# Reading swaps in a minibinder against a leucine-rich repeat protein

The surface this binder covers lies near the C-terminal end of the target sequence shown, which comes from a leucine-rich repeat-containing protein of Paenibacillaceae. Loops and a helical stretch place acidic side chains beside a patch of aromatic and aliphatic ones. All structures and outcomes here are computed predictions, not laboratory measurements.

Target sequence: MLGQLVNLRTLELEEVSLSNLEFLRNCPNLQRVKLKDSSIQDASALAMLESLHSLELSGCPNLGKLEELGKSASLRKITASFAQFALLKDRFDRKIDFSTITGSMTDEEDEIWYAYLKS

Starting binder, 84 residues: SLNERNAAATEKMFEIIKPKLAEAKKLAGASDPEFKKVNGEYRTLKRKFVVKAVRGEDVAEIYKKVRVLLVRAEAYYAKVEAAN

Computed backbone of the complex, before any changes:
Amino acid sequence: MLGQLVNLRTLELEEVSLSNLEFLRNCPNLQRVKLKDSSIQDASALAMLESLHSLELSGCPNLGKLEELGKSASLRKITASFAQFALLKDRFDRKIDFSTITGSMTDEEDEIWYAYLKS
Amino acid sequence: SLNERNAAATEKMFEIIKPKLAEAKKLAGASDPEFKKVNGEYRTLKRKFVVKAVRGEDVAEIYKKVRVLLVRAEAYYAKVEAAN
Repeated sequence: MLGQLVNLRTLELEEVSLSNLEFLRNCPNLQRVKLKDSSIQDASALAMLESLHSLELSGCPNLGKLEELGKSASLRKITASFAQFALLKDRFDRKIDFSTITGSMTDEEDEIWYAYLKS
Repeated sequence: SLNERNAAATEKMFEIIKPKLAEAKKLAGASDPEFKKVNGEYRTLKRKFVVKAVRGEDVAEIYKKVRVLLVRAEAYYAKVEAAN
């Protein structure tokens, strides 16, 4: 039973309201995390997952300390809103795949996003 | 390559469409239903194009759709300009 949590590669959370993600210590091998319609006061534990390469955020405008994701050495792909993209785009020592933006963008936001994709 | 030609042609068509839609927006207003429809399709195709182009993926289908969009955008602009 406990070995299955250690082996978990994908986690999806939907419609949760949490103070933190410290329970992720039980799932150190996570590679993909999806958060949908959720609110988390301190999401910084995501940056501590050594194998996390893909993060998908939809309907999650209230994720606190999300800027701490820049400390992740493993993240390669992030699906996010434009606001989250703008917060994160310059916080990594490498180019992140932000090719999917959730929600709407203005014309000005499109151009910022295109510039990042083309860089 | 053919894909490189299609990508270059598509980019040029976007460069033509964008200022026509900007001027049509000024003349007809952002709330004009036809503006919203044509501009919405422009933005959808442009977003898909940029993603595929940076990945080096085949853009032939987008190229074909943008050719149609160019004709539609030019017709819409001519209609709005004449009504000015």

The binder meets the target mainly through helix 2, with further contacts from helix 1. Every swap is made in the binder, and each mutant is built on and compared with the best design so far.

## 1. Arg43Trp

Problem: Arg43, on helix 2, forms salt bridges with target Asp107 and Asp110 and hydrogen-bonds to the backbone of target Met105 and Thr106. What does Arg43Trp do?

Solution: It is predicted to weaken binding greatly. No reliable bound arrangement emerges, probably because a bulky, neutral ring cannot replace arginine's charge and hydrogen bonds.

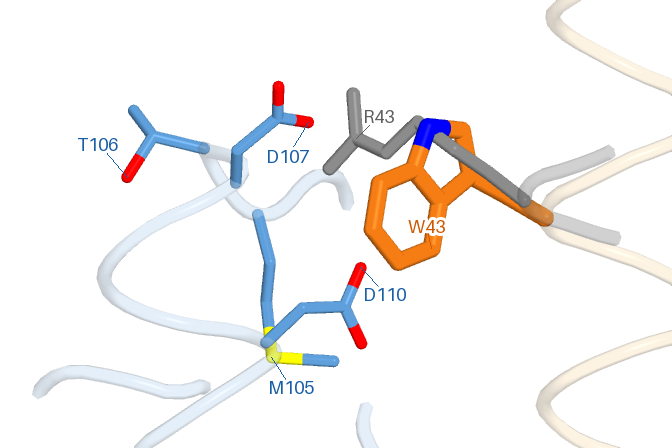
Arg43Trp, with the old side chain in gray, the new one in orange, and target Met105, Thr106, Asp107 and Asp110 in blue. Throughout, dashed lines are the polar contacts of just the one model drawn; only those that persist from model to model count as bonds in the text.

## 2. Arg55Leu

Problem: Farther along helix 2, Arg55 hydrogen-bonds to target Ser99. How does Arg55Leu fare?

Solution: This mutant is predicted to weaken binding. Leucine makes no lasting target contact, and its inability to form the side-chain hydrogen bond is the likely cause.

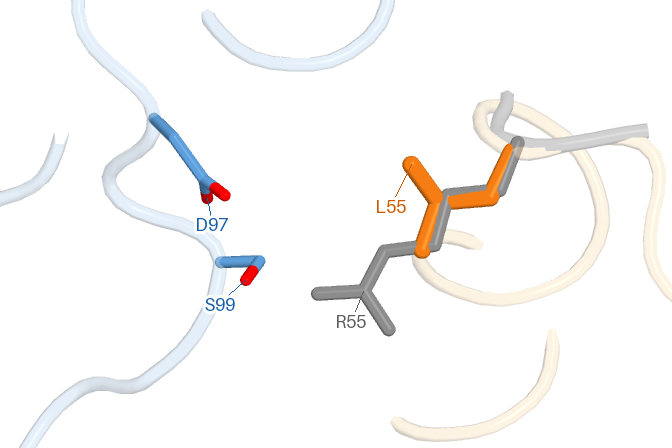
Arg55Leu beside target Asp97 and Ser99.

## 3. Arg67Lys

Problem: Arg67, on helix 3, has no regular contact with the target. What follows from Arg67Lys?

Solution: Predicted binding is about the same, and the swap is not kept. Lysine preserves the charge and also stays off the interface.

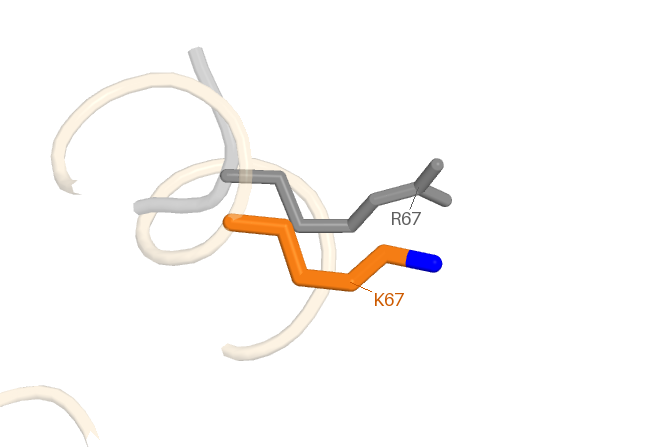
Arg67Lys, with no target residue near enough to draw.

## 4. Arg43Asp + Lys46Asp + Val54Gln

Problem: On helix 2, Arg43 pairs with target Asp107 and Asp110, Lys46 rests against target Tyr114, and Val54 meets target Leu117 and Lys118. What happens with Arg43Asp + Lys46Asp + Val54Gln?

Solution: The combination is predicted to weaken binding severely, and the binder cannot be placed with confidence. The acidic surface plausibly repels the new aspartates, but this mutant cannot separate the three effects.

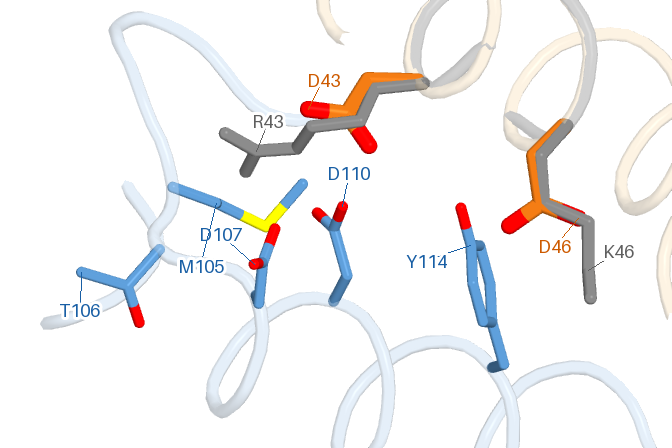
Arg43Asp + Lys46Asp, laid onto the earlier design's pose, with target Met105, Thr106, Asp107, Asp110 and Tyr114.

## 5. Asn39His

Problem: Asn39 sits one turn before binder Arg43 and has no consistent target partner. What does Asn39His change?

Solution: It is predicted to strengthen binding, and this mutant becomes the best design so far. His39 hydrogen-bonds to target Asp107, which probably helps by extending the polar network around that residue.

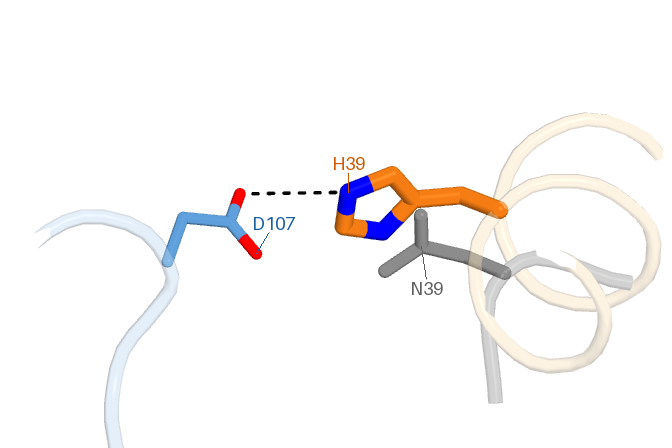
Asn39His beside target Asp107.

## 6. Arg43Met

Problem: With His39 in place, binder Arg43 still engages the target's Asp107, Asp110 and loop backbone. How does Arg43Met compare?

Solution: The swap is predicted to weaken binding sharply, leaving no dependable model of the complex. Methionine is long and flexible but neutral, which suggests that reach alone is insufficient.

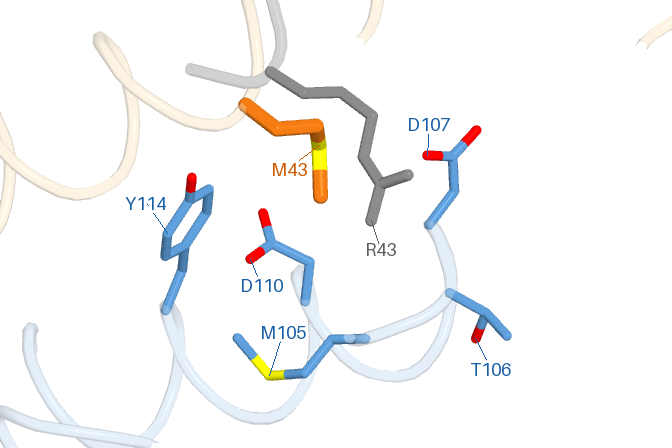
Arg43Met with target Met105, Thr106, Asp107, Asp110 and Tyr114.

## 7. Lys18Tyr + Arg43Gln + Arg47Lys

Problem: Lys18, on helix 1, pairs with target Glu111. On helix 2, Arg43 bridges target Asp107 and Asp110, while Arg47 pairs with target Asp110 and lies against target Trp113 and Tyr114. What does Lys18Tyr + Arg43Gln + Arg47Lys do?

Solution: This set is predicted to weaken binding greatly, and the binder's placement becomes uncertain. Losing Arg43 could be enough, judging by the single swaps there, so the cost of the other two is unknown.

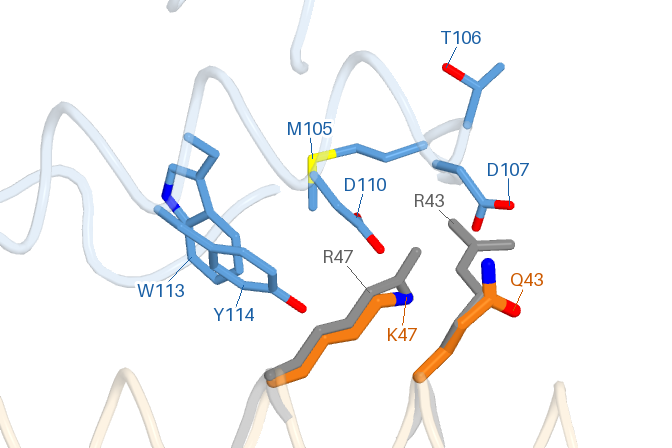
Arg43Gln + Arg47Lys, laid onto the earlier design's pose, with target residues including Asp107, Asp110, Trp113 and Tyr114.

## 8. Arg43Leu

Problem: Binder Arg43 contacts two target aspartates and the neighboring backbone. What is the effect of Arg43Leu?

Solution: Leucine is predicted to weaken binding by a wide margin. It only grazes target Asp107 and Asp110, and binder His39 loses its hydrogen bond to Asp107. As with the other replacements, the missing charged, hydrogen-bonding tip is the likely reason.

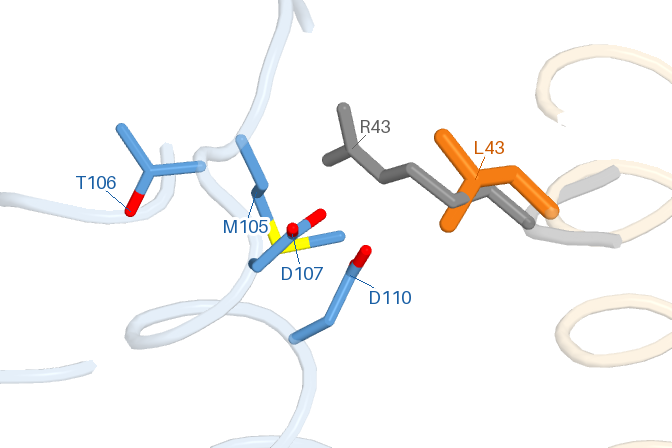
Arg43Leu with target Met105, Thr106, Asp107 and Asp110.

## 9. Val50Ala

Problem: Val50, on helix 2, nestles among target Tyr114, Leu117 and Lys118. How does Val50Ala fare?

Solution: Trimming this side chain is predicted to weaken binding severely. No well-defined complex results, perhaps because alanine leaves a gap in the nonpolar packing.

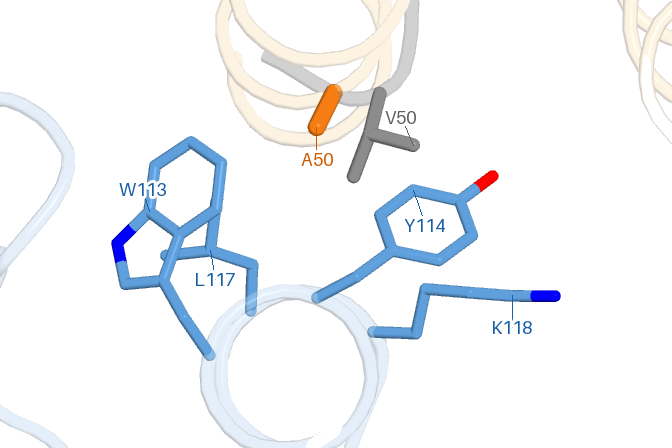
Val50Ala with target Trp113, Tyr114, Leu117 and Lys118.

## 10. Val50Ile

Problem: Val50Ile adds one carbon where binder Val50 meets target Tyr114, Leu117 and Lys118. What is the result?

Solution: It is predicted to weaken binding, though less than alanine. Ile50 keeps its contacts with target Tyr114 and Leu117 but loses Lys118. Binder Lys46 also no longer sits close to that like-charged lysine, yet any relief seems insufficient. Together, the two swaps suggest a site sized for valine.

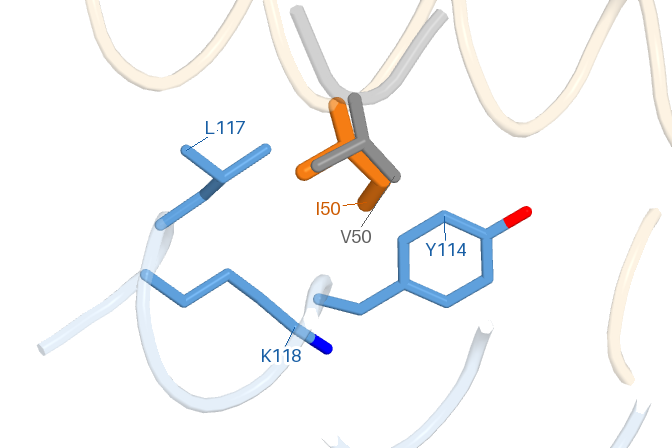
Val50Ile with target Tyr114, Leu117 and Lys118.

## 11. Arg55Lys

Problem: Binder Arg55 hydrogen-bonds to Ser99 in a target loop. What does Arg55Lys do?

Solution: Lysine is predicted to strengthen binding and joins His39 in the best design so far. It retains the hydrogen bond and adds a salt bridge with target Asp97. That pairing probably explains the gain, since leucine cannot make it and arginine is not modelled making it.

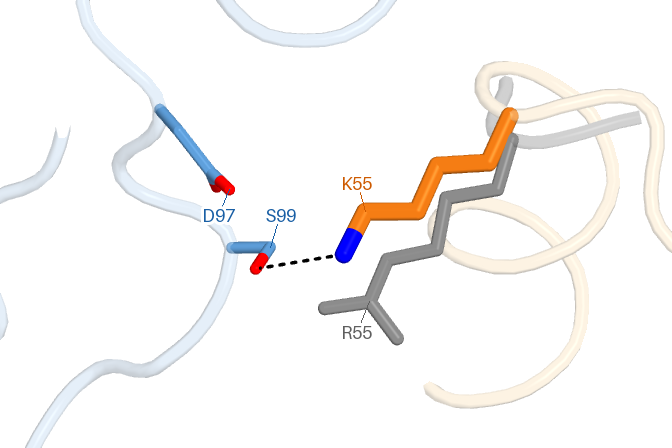
Arg55Lys beside target Asp97 and Ser99.

## 12. Arg47Glu

Problem: Binder Arg47 forms a salt bridge with target Asp110, leans on target Trp113 and Tyr114, and has a backbone hydrogen bond to that tyrosine. What follows from Arg47Glu?

Solution: Reversing the charge is predicted to weaken binding greatly. The docking becomes unreliable, plausibly because glutamate repels target Asp110 and covers the rings less well.

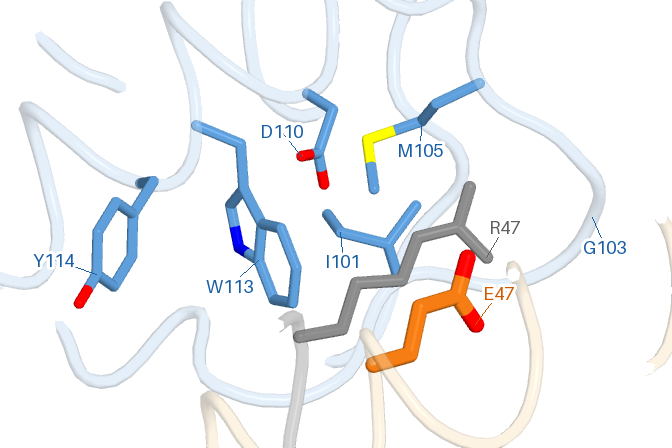
Arg47Glu with target residues including Met105, Asp110, Trp113 and Tyr114.

## 13. Arg47Met

Problem: Binder Arg47 touches both target Asp110 and the aromatic pair Trp113 and Tyr114. How does Arg47Met compare?

Solution: This swap too is predicted to weaken binding sharply, with no trustworthy bound structure. Methionine is neutral, so repulsion alone cannot explain both mutants. The site appears to need arginine's positive charge, its shape, or both.

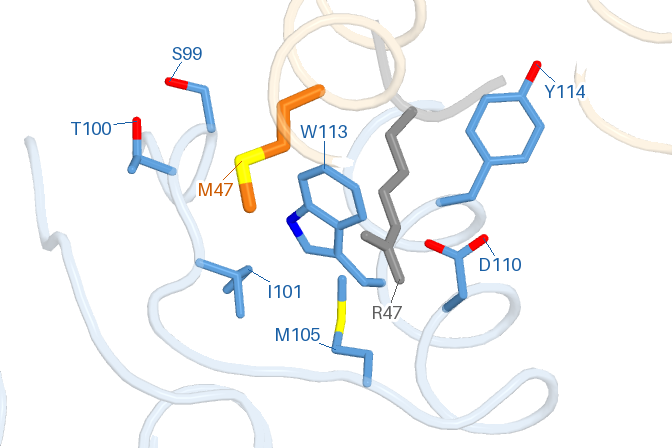
Arg47Met with target residues including Ile101, Asp110, Trp113 and Tyr114.

## 14. Asp32Glu

Problem: Asp32 lies in a binder loop and makes no persistent target contact. What does Asp32Glu change?

Solution: Binding is predicted to stay essentially level, so Asp32 remains. Glutamate carries the same charge and likewise finds no target partner.

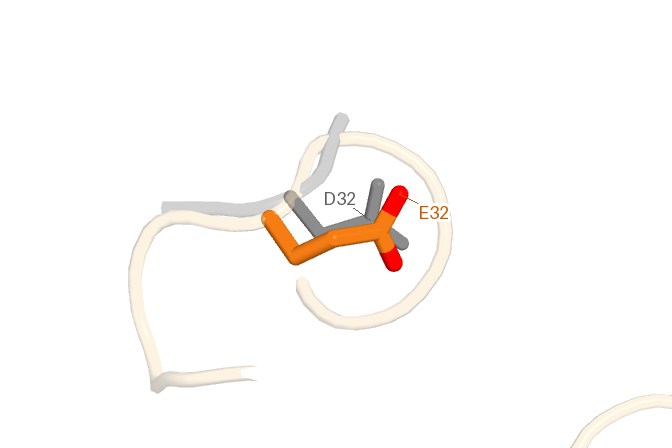
Asp32Glu, with no target residue close enough to show.

## 15. Lys46Phe

Problem: Lys46, on helix 2, rests against target Tyr114. What happens with Lys46Phe?

Solution: The mutant is predicted to weaken binding severely and yields no convincing complex. A rigid ring may fit poorly where a flexible chain lies, and losing positive charge near an acidic surface may add to the cost.

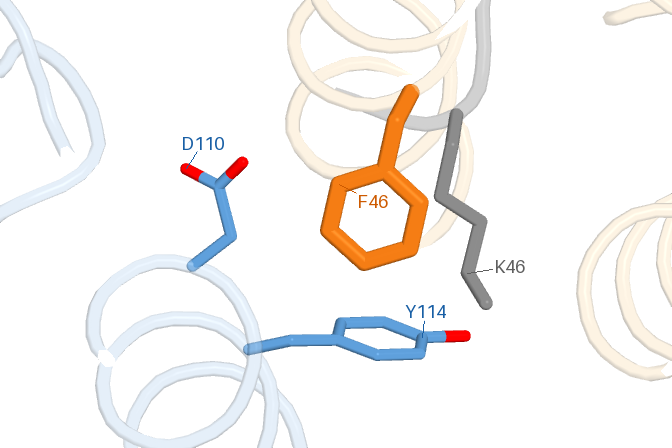
Lys46Phe beside target Asp110 and Tyr114.

## 16. Lys48Ala + Glu74Lys + Ala78Gly

Problem: Lys48 on helix 2, and Glu74 and Ala78 on helix 3, all lack sustained target contacts. What does Lys48Ala + Glu74Lys + Ala78Gly do?

Solution: The trio is predicted to strengthen binding and is kept. None of the new residues steadily touches the target, so contacts do not explain the gain, and no single swap can take the credit.

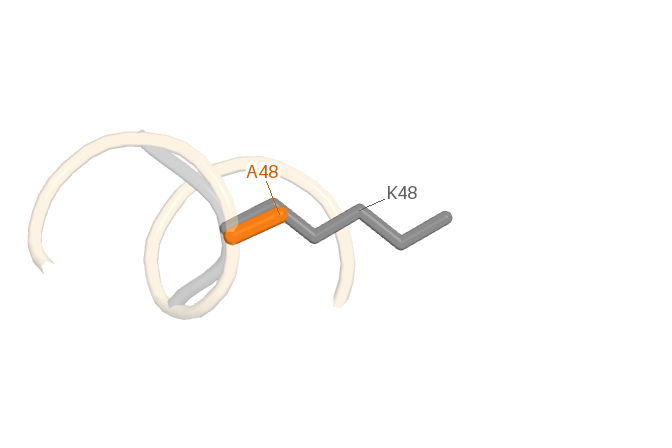
Lys48Ala, with no target residue near enough to draw.

## What the predictions favor

The best design overall carries Asn39His + Lys48Ala + Arg55Lys + Glu74Lys + Ala78Gly. It has a confidently modelled interface and is predicted to bind far more strongly than the starting design.

Final binder: SLNERNAAATEKMFEIIKPKLAEAKKLAGASDPEFKKVHGEYRTLKRAFVVKAVKGEDVAEIYKKVRVLLVRAKAYYGKVEAAN

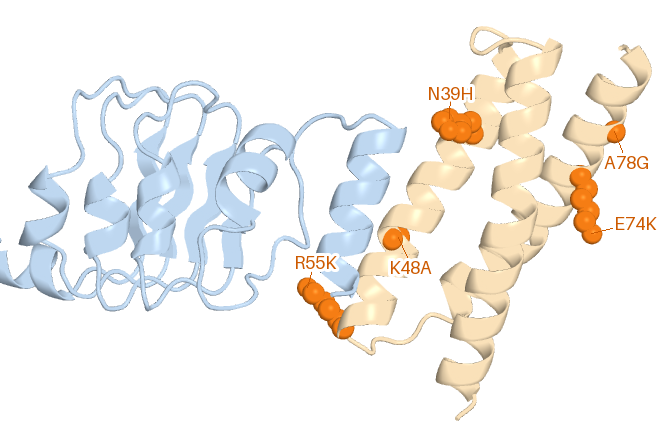
The final complex, with the target in pale blue, the binder in pale orange, and side chains that differ from the start as orange spheres.

The predictions favor a binder helix that offers positive charges and hydrogen bonds to the target's aspartates. Binder Arg43 bridges target Asp107 and Asp110 and bonds to the backbone of target Met105, while binder His39 also engages Asp107. At the far end, binder Lys55 reaches target Asp97 and Ser99.

Between them, the models favor close packing: binder Lys46 against target Tyr114, binder Arg47 across target Trp113 and Tyr114, and valine at binder position 50. Arg47 lacks its salt bridge in the final model, so that bond may not be its main contribution.

Binder Val51 and Val54 extend the packing, and binder Glu11 and Lys18 pair with target Lys118 and Glu111, respectively, although no mutant tests these four individually.

In the binder, the predictions argue against replacing Arg43, putting glutamate or methionine at 47, placing phenylalanine at 46, shrinking or enlarging Val50, and making position 55 nonpolar.